The target was a DUF3090 family protein.

Target sequence: MMVNVEPNKVKYALGSAASIEALTFGEPGLRTFRLDARSGAASCSIWMEKEQLLQLGVYLRDMVGSLSQEERNKKSDLREESWSGGDLNVDFKARQMLLSYDQDSNAFYLQAYEHESDEPTEEETPPTDDPPETESVGFWITTAQAGTLGEEALKICAAGRPTCFLCGQPINPDGHACPRANGHTVLEAG

Starting minibinder: SEMTFYSRKRPLKRHFSQFPHSSYEHEDDDLKLAQFYIEKPTGLSVYIEIEYRGGRFRSTATITFN

Every structure and outcome here was predicted by computation; none was measured.

## Design 1: p.Thr60Glu

Thr60, on the binder's fourth strand, only grazed target Val5, Tyr59, Leu99 and Ser100. With glutamate there, the design came out far behind in the prediction, leaving the starting sequence as the incumbent. No reliable binding arrangement emerged. Such light contacts explain little, though a longer, charged side chain may have been hard to accommodate.

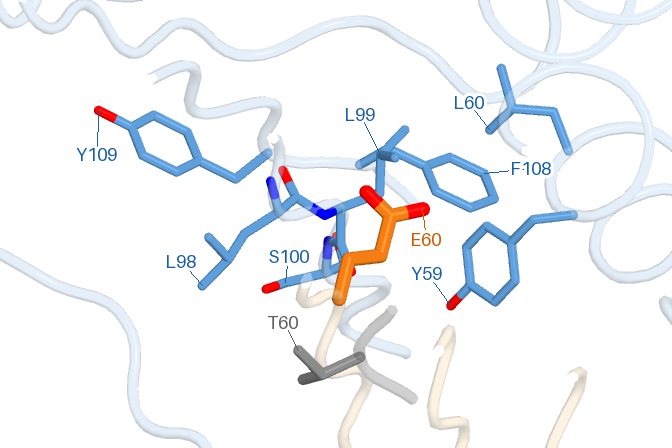
The p.Thr60Glu variant on the earlier pose near target Tyr59, Leu99 and Ser100, with the old side chain gray, the new one orange and target residues blue. Only one of the repeated predictions is pictured each time, with dashes for its possible hydrogen bonds; the text follows the consensus of the predictions, so the two can differ.

## Design 2: p.Leu44Ile

Leu44, on the binder's third strand, rested against Glu51, Gln52 and Gln55 of a target helix. Isoleucine left the score essentially unchanged. It kept the first two contacts and lost Gln55, while binder Thr42 lost a hydrogen bond to target Glu51 and binder Thr60 gained one to target Ser100. These shifts may have balanced out.

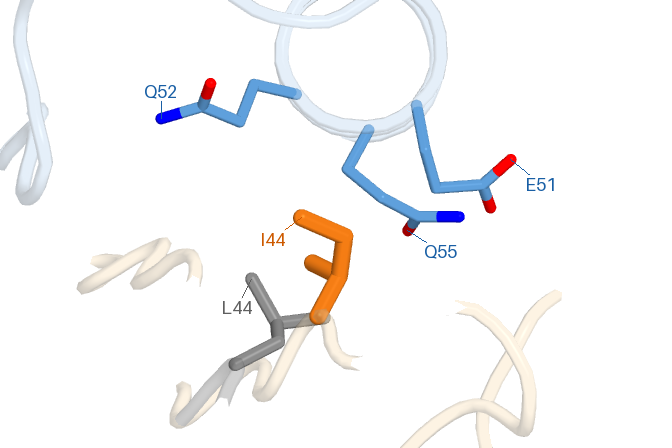
The p.Leu44Ile mutation beside target Glu51, Gln52 and Gln55.

## Design 3: p.Phe65Pro

Phe65, late in the binder's fourth strand, touched target Glu49, Glu51 and Gln52 and paired its backbone with target Arg95. With proline, the modelled interface deteriorated. Pro65 leaned on Arg95 but lost the backbone hydrogen bond and the other contacts. Proline lacks an amide hydrogen, which probably made it a poor fit for strand pairing.

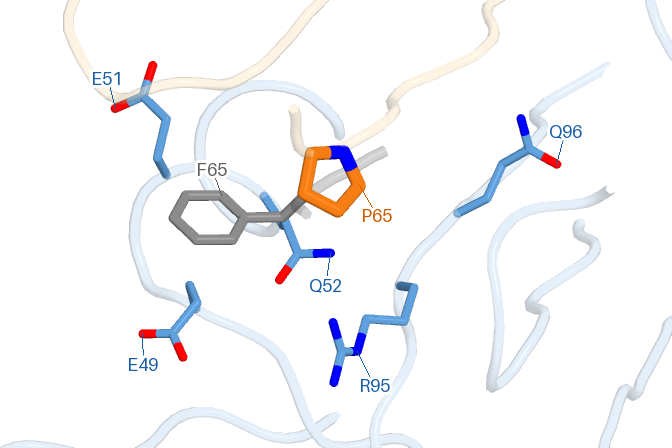
The p.Phe65Pro mutation with target Glu49, Glu51, Gln52 and Arg95.

## Design 4: p.Thr62Ile

On the same strand, binder Thr62 lay against target Gln96 and Leu98. Isoleucine came out about level with the incumbent. It touched the same residues, suggesting that the branched shape common to both side chains was enough without the hydroxyl.

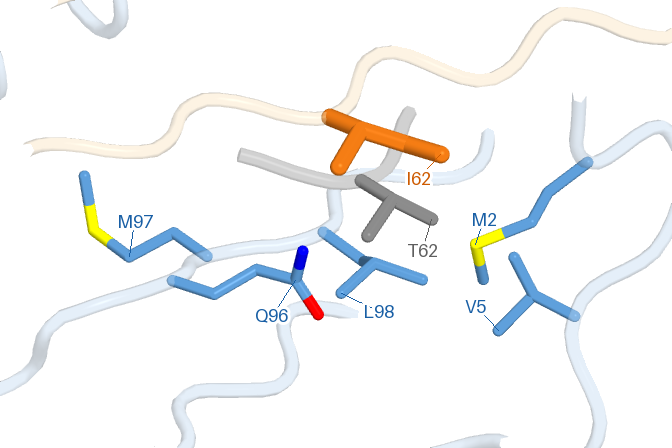
The p.Thr62Ile mutation near target Gln96, Met97 and Leu98.

## Design 5: p.Ile48Val

Ile48, on the binder's third strand, contacted target Tyr59. Shortening it to valine made little difference to the prediction. Val48 still reached the tyrosine, so the extra carbon appeared dispensable.

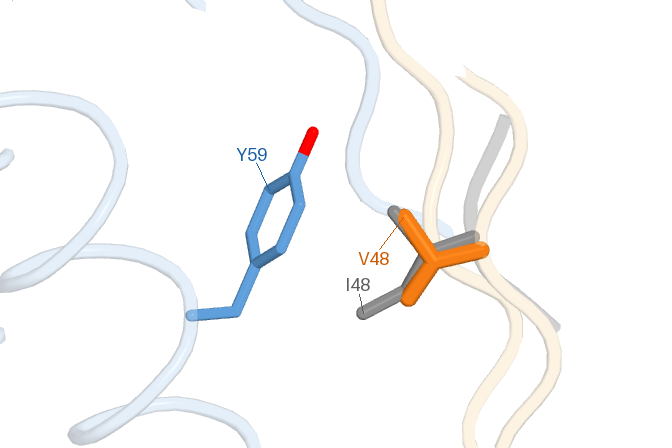
The p.Ile48Val mutation beside target Tyr59.

## Design 6: p.Phe65Lys

Lysine replaced binder Phe65, the neighbour of target Glu49, Glu51 and Gln52 and backbone partner of Arg95. The modelled interface held steady. Lys65 retained the backbone bond, touched Glu49 and Gln52, and formed a salt bridge with Glu49. Taken with the proline result, this suggested that strand pairing mattered more than the aromatic ring.

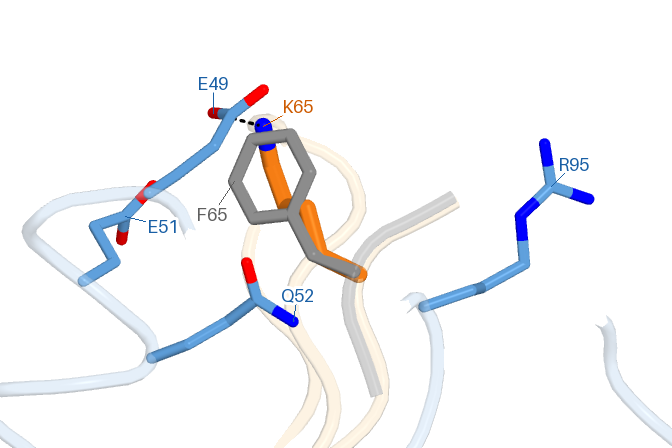
The p.Phe65Lys mutation among target Glu49, Glu51, Gln52 and Arg95.

## Design 7: p.Ile48Phe

Binder Ile48, lying against target Tyr59, was enlarged to phenylalanine. This design was far inferior by the score and could not be placed confidently on the target. A site that accepted isoleucine and valine probably lacked room for a rigid ring.

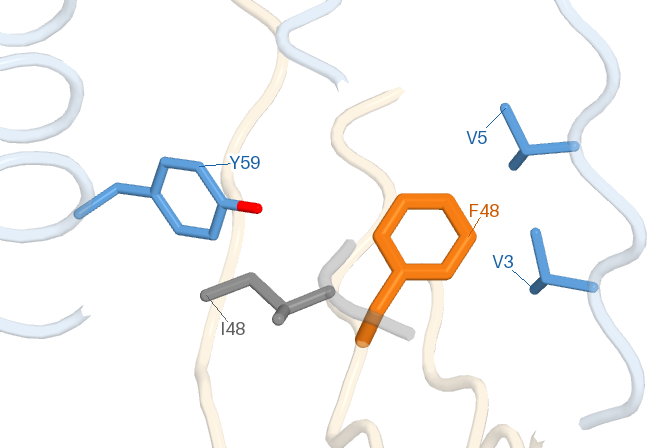
The p.Ile48Phe variant on the earlier pose, with target Val3, Val5 and Tyr59.

## Design 8: p.Phe57Asp

Phe57, on the binder's fourth strand, nestled against target Met63 and Tyr101, and its backbone hydrogen-bonded to target Gln103. Aspartate put the design far behind in the prediction. No dependable complex emerged, plausibly because a small, charged group could not cover that hydrophobic patch.

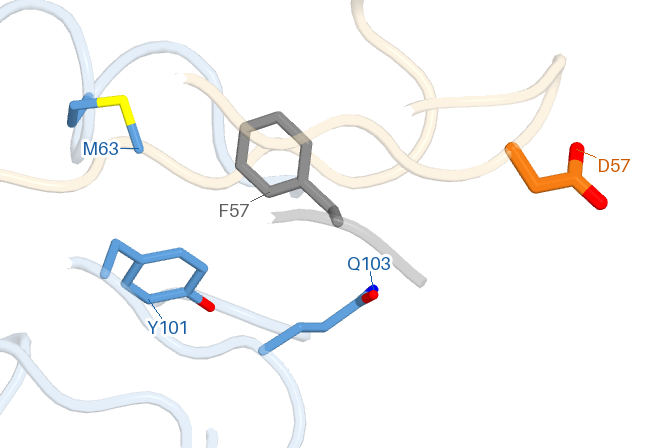
The p.Phe57Asp variant on the earlier pose, with target Met63, Tyr101 and Gln103.

## Design 9: p.Arg8Asn

Arg8, in the binder's helix, formed a salt bridge with target Glu71. The modelled interface deteriorated sharply with asparagine. Asn8 found no lasting partner, and binder His15 no longer rested on target Asp62. The short, neutral side chain probably could not tether the helix to the target.

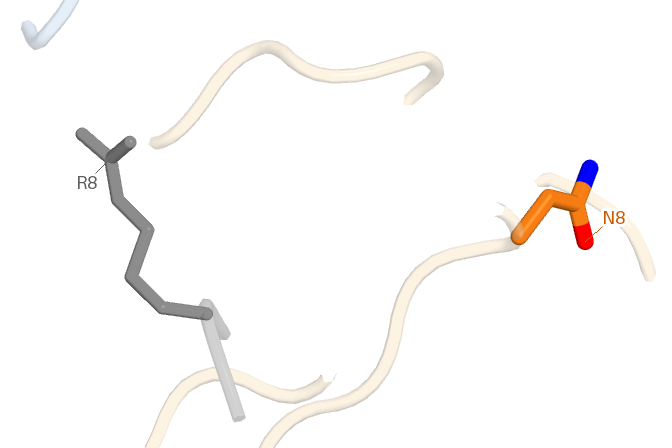
The p.Arg8Asn site, with the old binder laid onto the new pose and no target residue close enough to draw.

## Design 10: p.Ile63Glu

Ile63, on the binder's fourth strand, sat against target Gln52, Gln55 and Leu56 while pairing its backbone with target Met97. Glutamate proved greatly inferior by the score. It yielded no trustworthy pose, perhaps because burying a charge beside Leu56 was too costly.

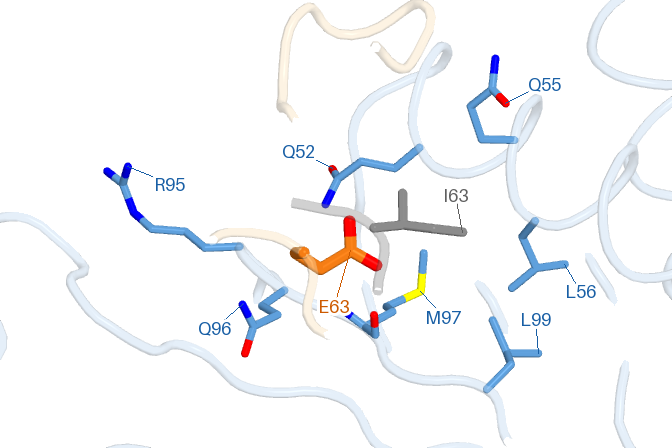
The p.Ile63Glu variant on the earlier pose, near target Gln52, Gln55, Leu56 and Met97.

## Design 11: p.Ile63Thr

The same binder isoleucine, between target Gln52, Gln55, Leu56 and Met97, became threonine. This design also came out far behind in the prediction, with no reliable placement. Threonine is branched and uncharged, so charge alone could not explain both results. The site apparently needed nonpolar bulk.

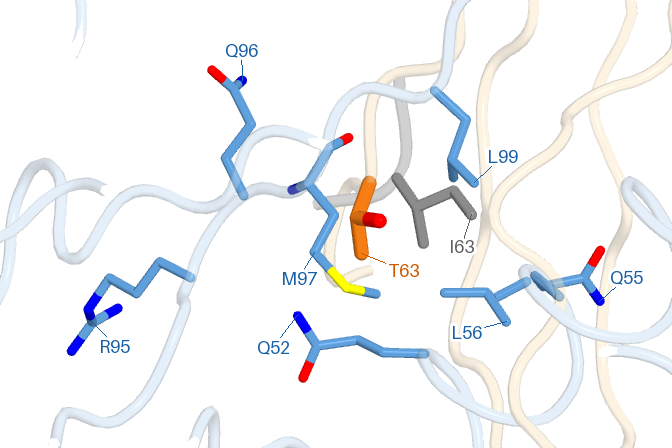
The p.Ile63Thr variant on the earlier pose, near target Gln52, Gln55, Leu56 and Met97.

## Design 12: p.Phe57Glu

Glutamate replaced binder Phe57, whose ring met target Met63 and Tyr101 and whose backbone bonded to Gln103. By the score, the result was far inferior, and its position on the target was uncertain. Extra length over aspartate offered no rescue, again pointing to a need for hydrophobic contact.

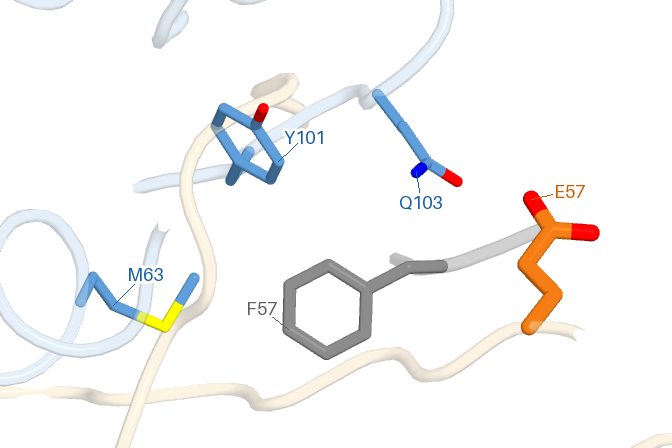
The p.Phe57Glu variant on the earlier pose, with target Met63, Tyr101 and Gln103.

## Design 13: p.Leu44Val

Binder Leu44, touching target Glu51, Gln52 and Gln55, was trimmed to valine. The prediction was roughly a tie, and the starting sequence remained the incumbent. Val44 gave up Gln55, while target Glu51 gained contact with binder Lys40 but lost its hydrogen bond to binder Thr42. Reaching Gln55 from here seemed optional.

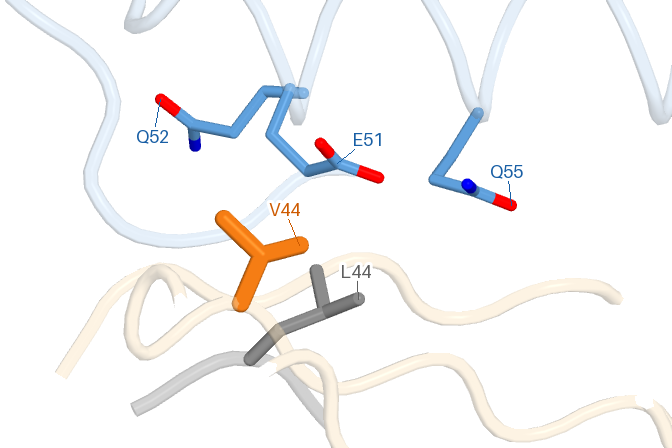
The p.Leu44Val mutation beside target Glu51, Gln52 and Gln55.

## Design 14: p.Pro11Arg

Pro11, in the binder's helix, had no consistent contact with the target. With arginine, the design came out far ahead in the prediction and became the incumbent.

Arg11 hydrogen-bonded to the backbone of target Gly65. Binder Arg8 settled against target Asp62 and Met63, while binder His15 and Phe16 stopped resting on Asp62. The new bond may have helped, as may removing a proline from a helix; this mutation could not separate the two effects.

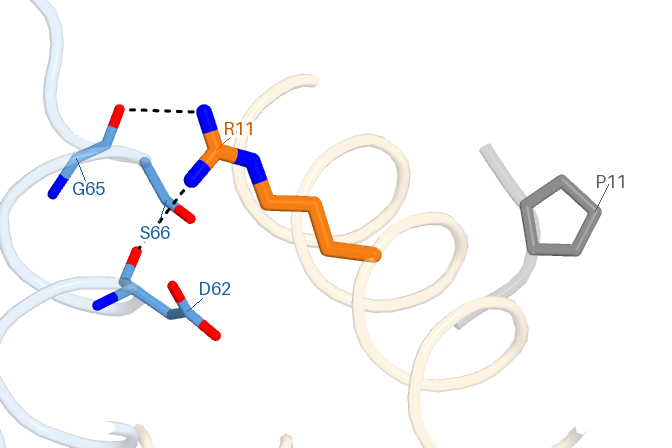
The p.Pro11Arg site near target Asp62, Gly65 and Ser66, with the old binder laid onto the new pose.

## Design 15: p.Ser1His

In the new incumbent, the backbone of Ser1, in the binder's opening loop, hydrogen-bonded to target Gln103. Histidine made the modelled interface deteriorate severely. His1 held no stable contact, the binder shifted, and binder Ser59 lost its backbone hydrogen bond to target Tyr59. The bulkier residue may have disturbed the fit, though the contacts did not fully explain so large an effect.

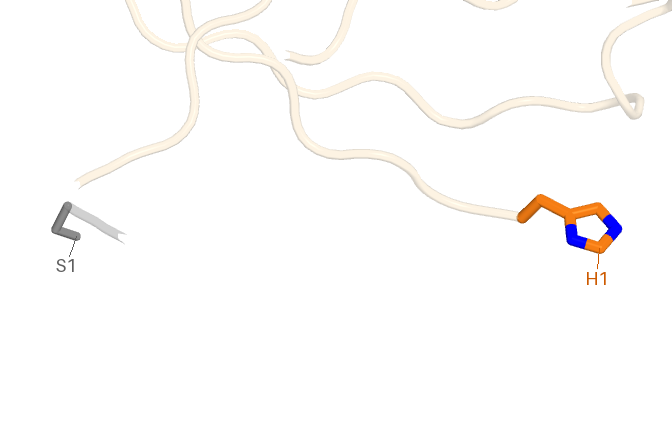
The p.Ser1His site, with the old binder laid onto the new pose and no target residue within drawing range.

## Design 16: p.Arg8Met

With Arg11 in place, binder Arg8 lay against target Asp62, Met63 and Ser66. Methionine was superior by the score, and the design carrying both mutations became the incumbent.

Met8 kept those neighbours, reached target Tyr59 and hydrogen-bonded through its backbone to Ser66. Binder Thr4, Ser7 and Arg11 gained contacts with target Leu67, Ser66 and Asp62, respectively. A long, nonpolar side chain probably seated the helix more snugly. Asparagine, tried before Arg11 was present, lacked that reach.

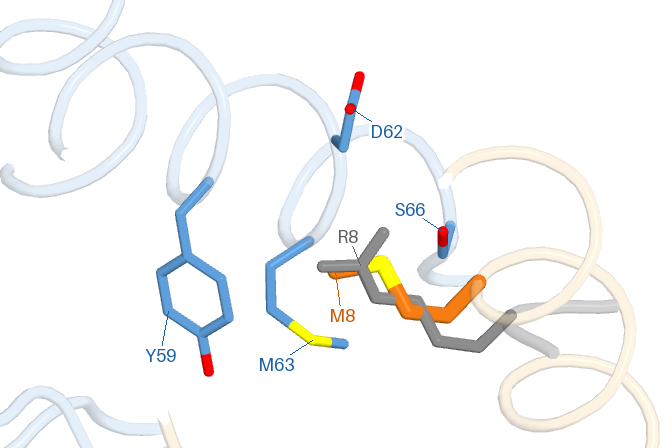
The p.Arg8Met mutation among target Tyr59, Asp62, Met63 and Ser66.

## Design 17: p.His15Gln

Further along the binder's helix, His15 hydrogen-bonded to target Gln55 and touched target Val58. Glutamine finished about even in the prediction, so the incumbent stayed. Gln15 preserved the hydrogen bond, which may have sufficed, although the Val58 contact disappeared, as did a salt bridge between binder Lys40 and target Glu51.

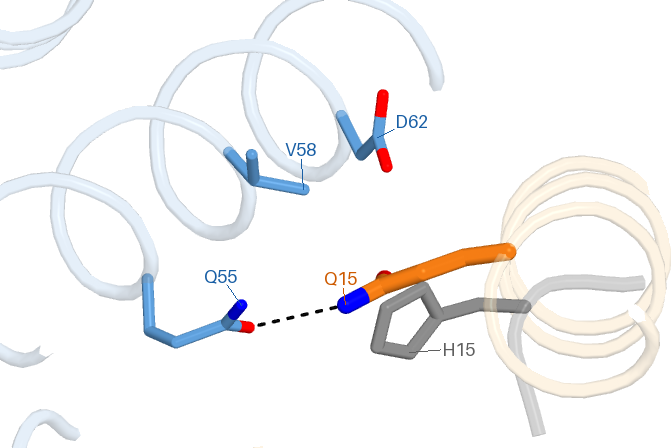
The p.His15Gln mutation near target Gln55, Val58 and Asp62.

## What this target wants from a binder

The best design was design 16, p.Arg8Met/p.Pro11Arg, which came out far ahead of the start in the prediction and had a confidently modelled interface.

Final sequence: SEMTFYSMKRRLKRHFSQFPHSSYEHEDDDLKLAQFYIEKPTGLSVYIEIEYRGGRFRSTATITFN

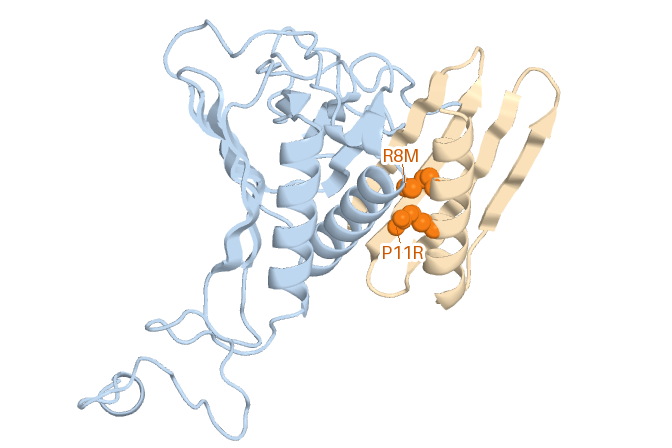
The whole final complex, with the target pale blue, the binder pale orange and the p.Arg8Met/p.Pro11Arg side chains as orange spheres.

The predictions favored a binder strand whose Ser59, Ala61, Ile63 and Phe65 paired backbones with target Tyr101, Leu99, Met97 and Arg95. Hydrophobic side chains appeared to anchor this arrangement: binder Phe57 against target Met63 and Tyr101, binder Ile63 against target Leu56, and a compact isoleucine or valine at binder position 48 against target Tyr59.

In the binder's helix, they favored a long, nonpolar methionine at position 8, reaching target Tyr59 and Met63, and arginine over proline at 11, reaching target Gly65. Other binder positions were more forgiving: 44 accepted leucine, isoleucine or valine, 62 threonine or isoleucine, 65 phenylalanine or lysine, and 15 histidine or glutamine.

The predictions argued against acidic residues at binder positions 57, 60 and 63, threonine at 63, phenylalanine at 48, proline at 65, asparagine at 8 and histidine at 1.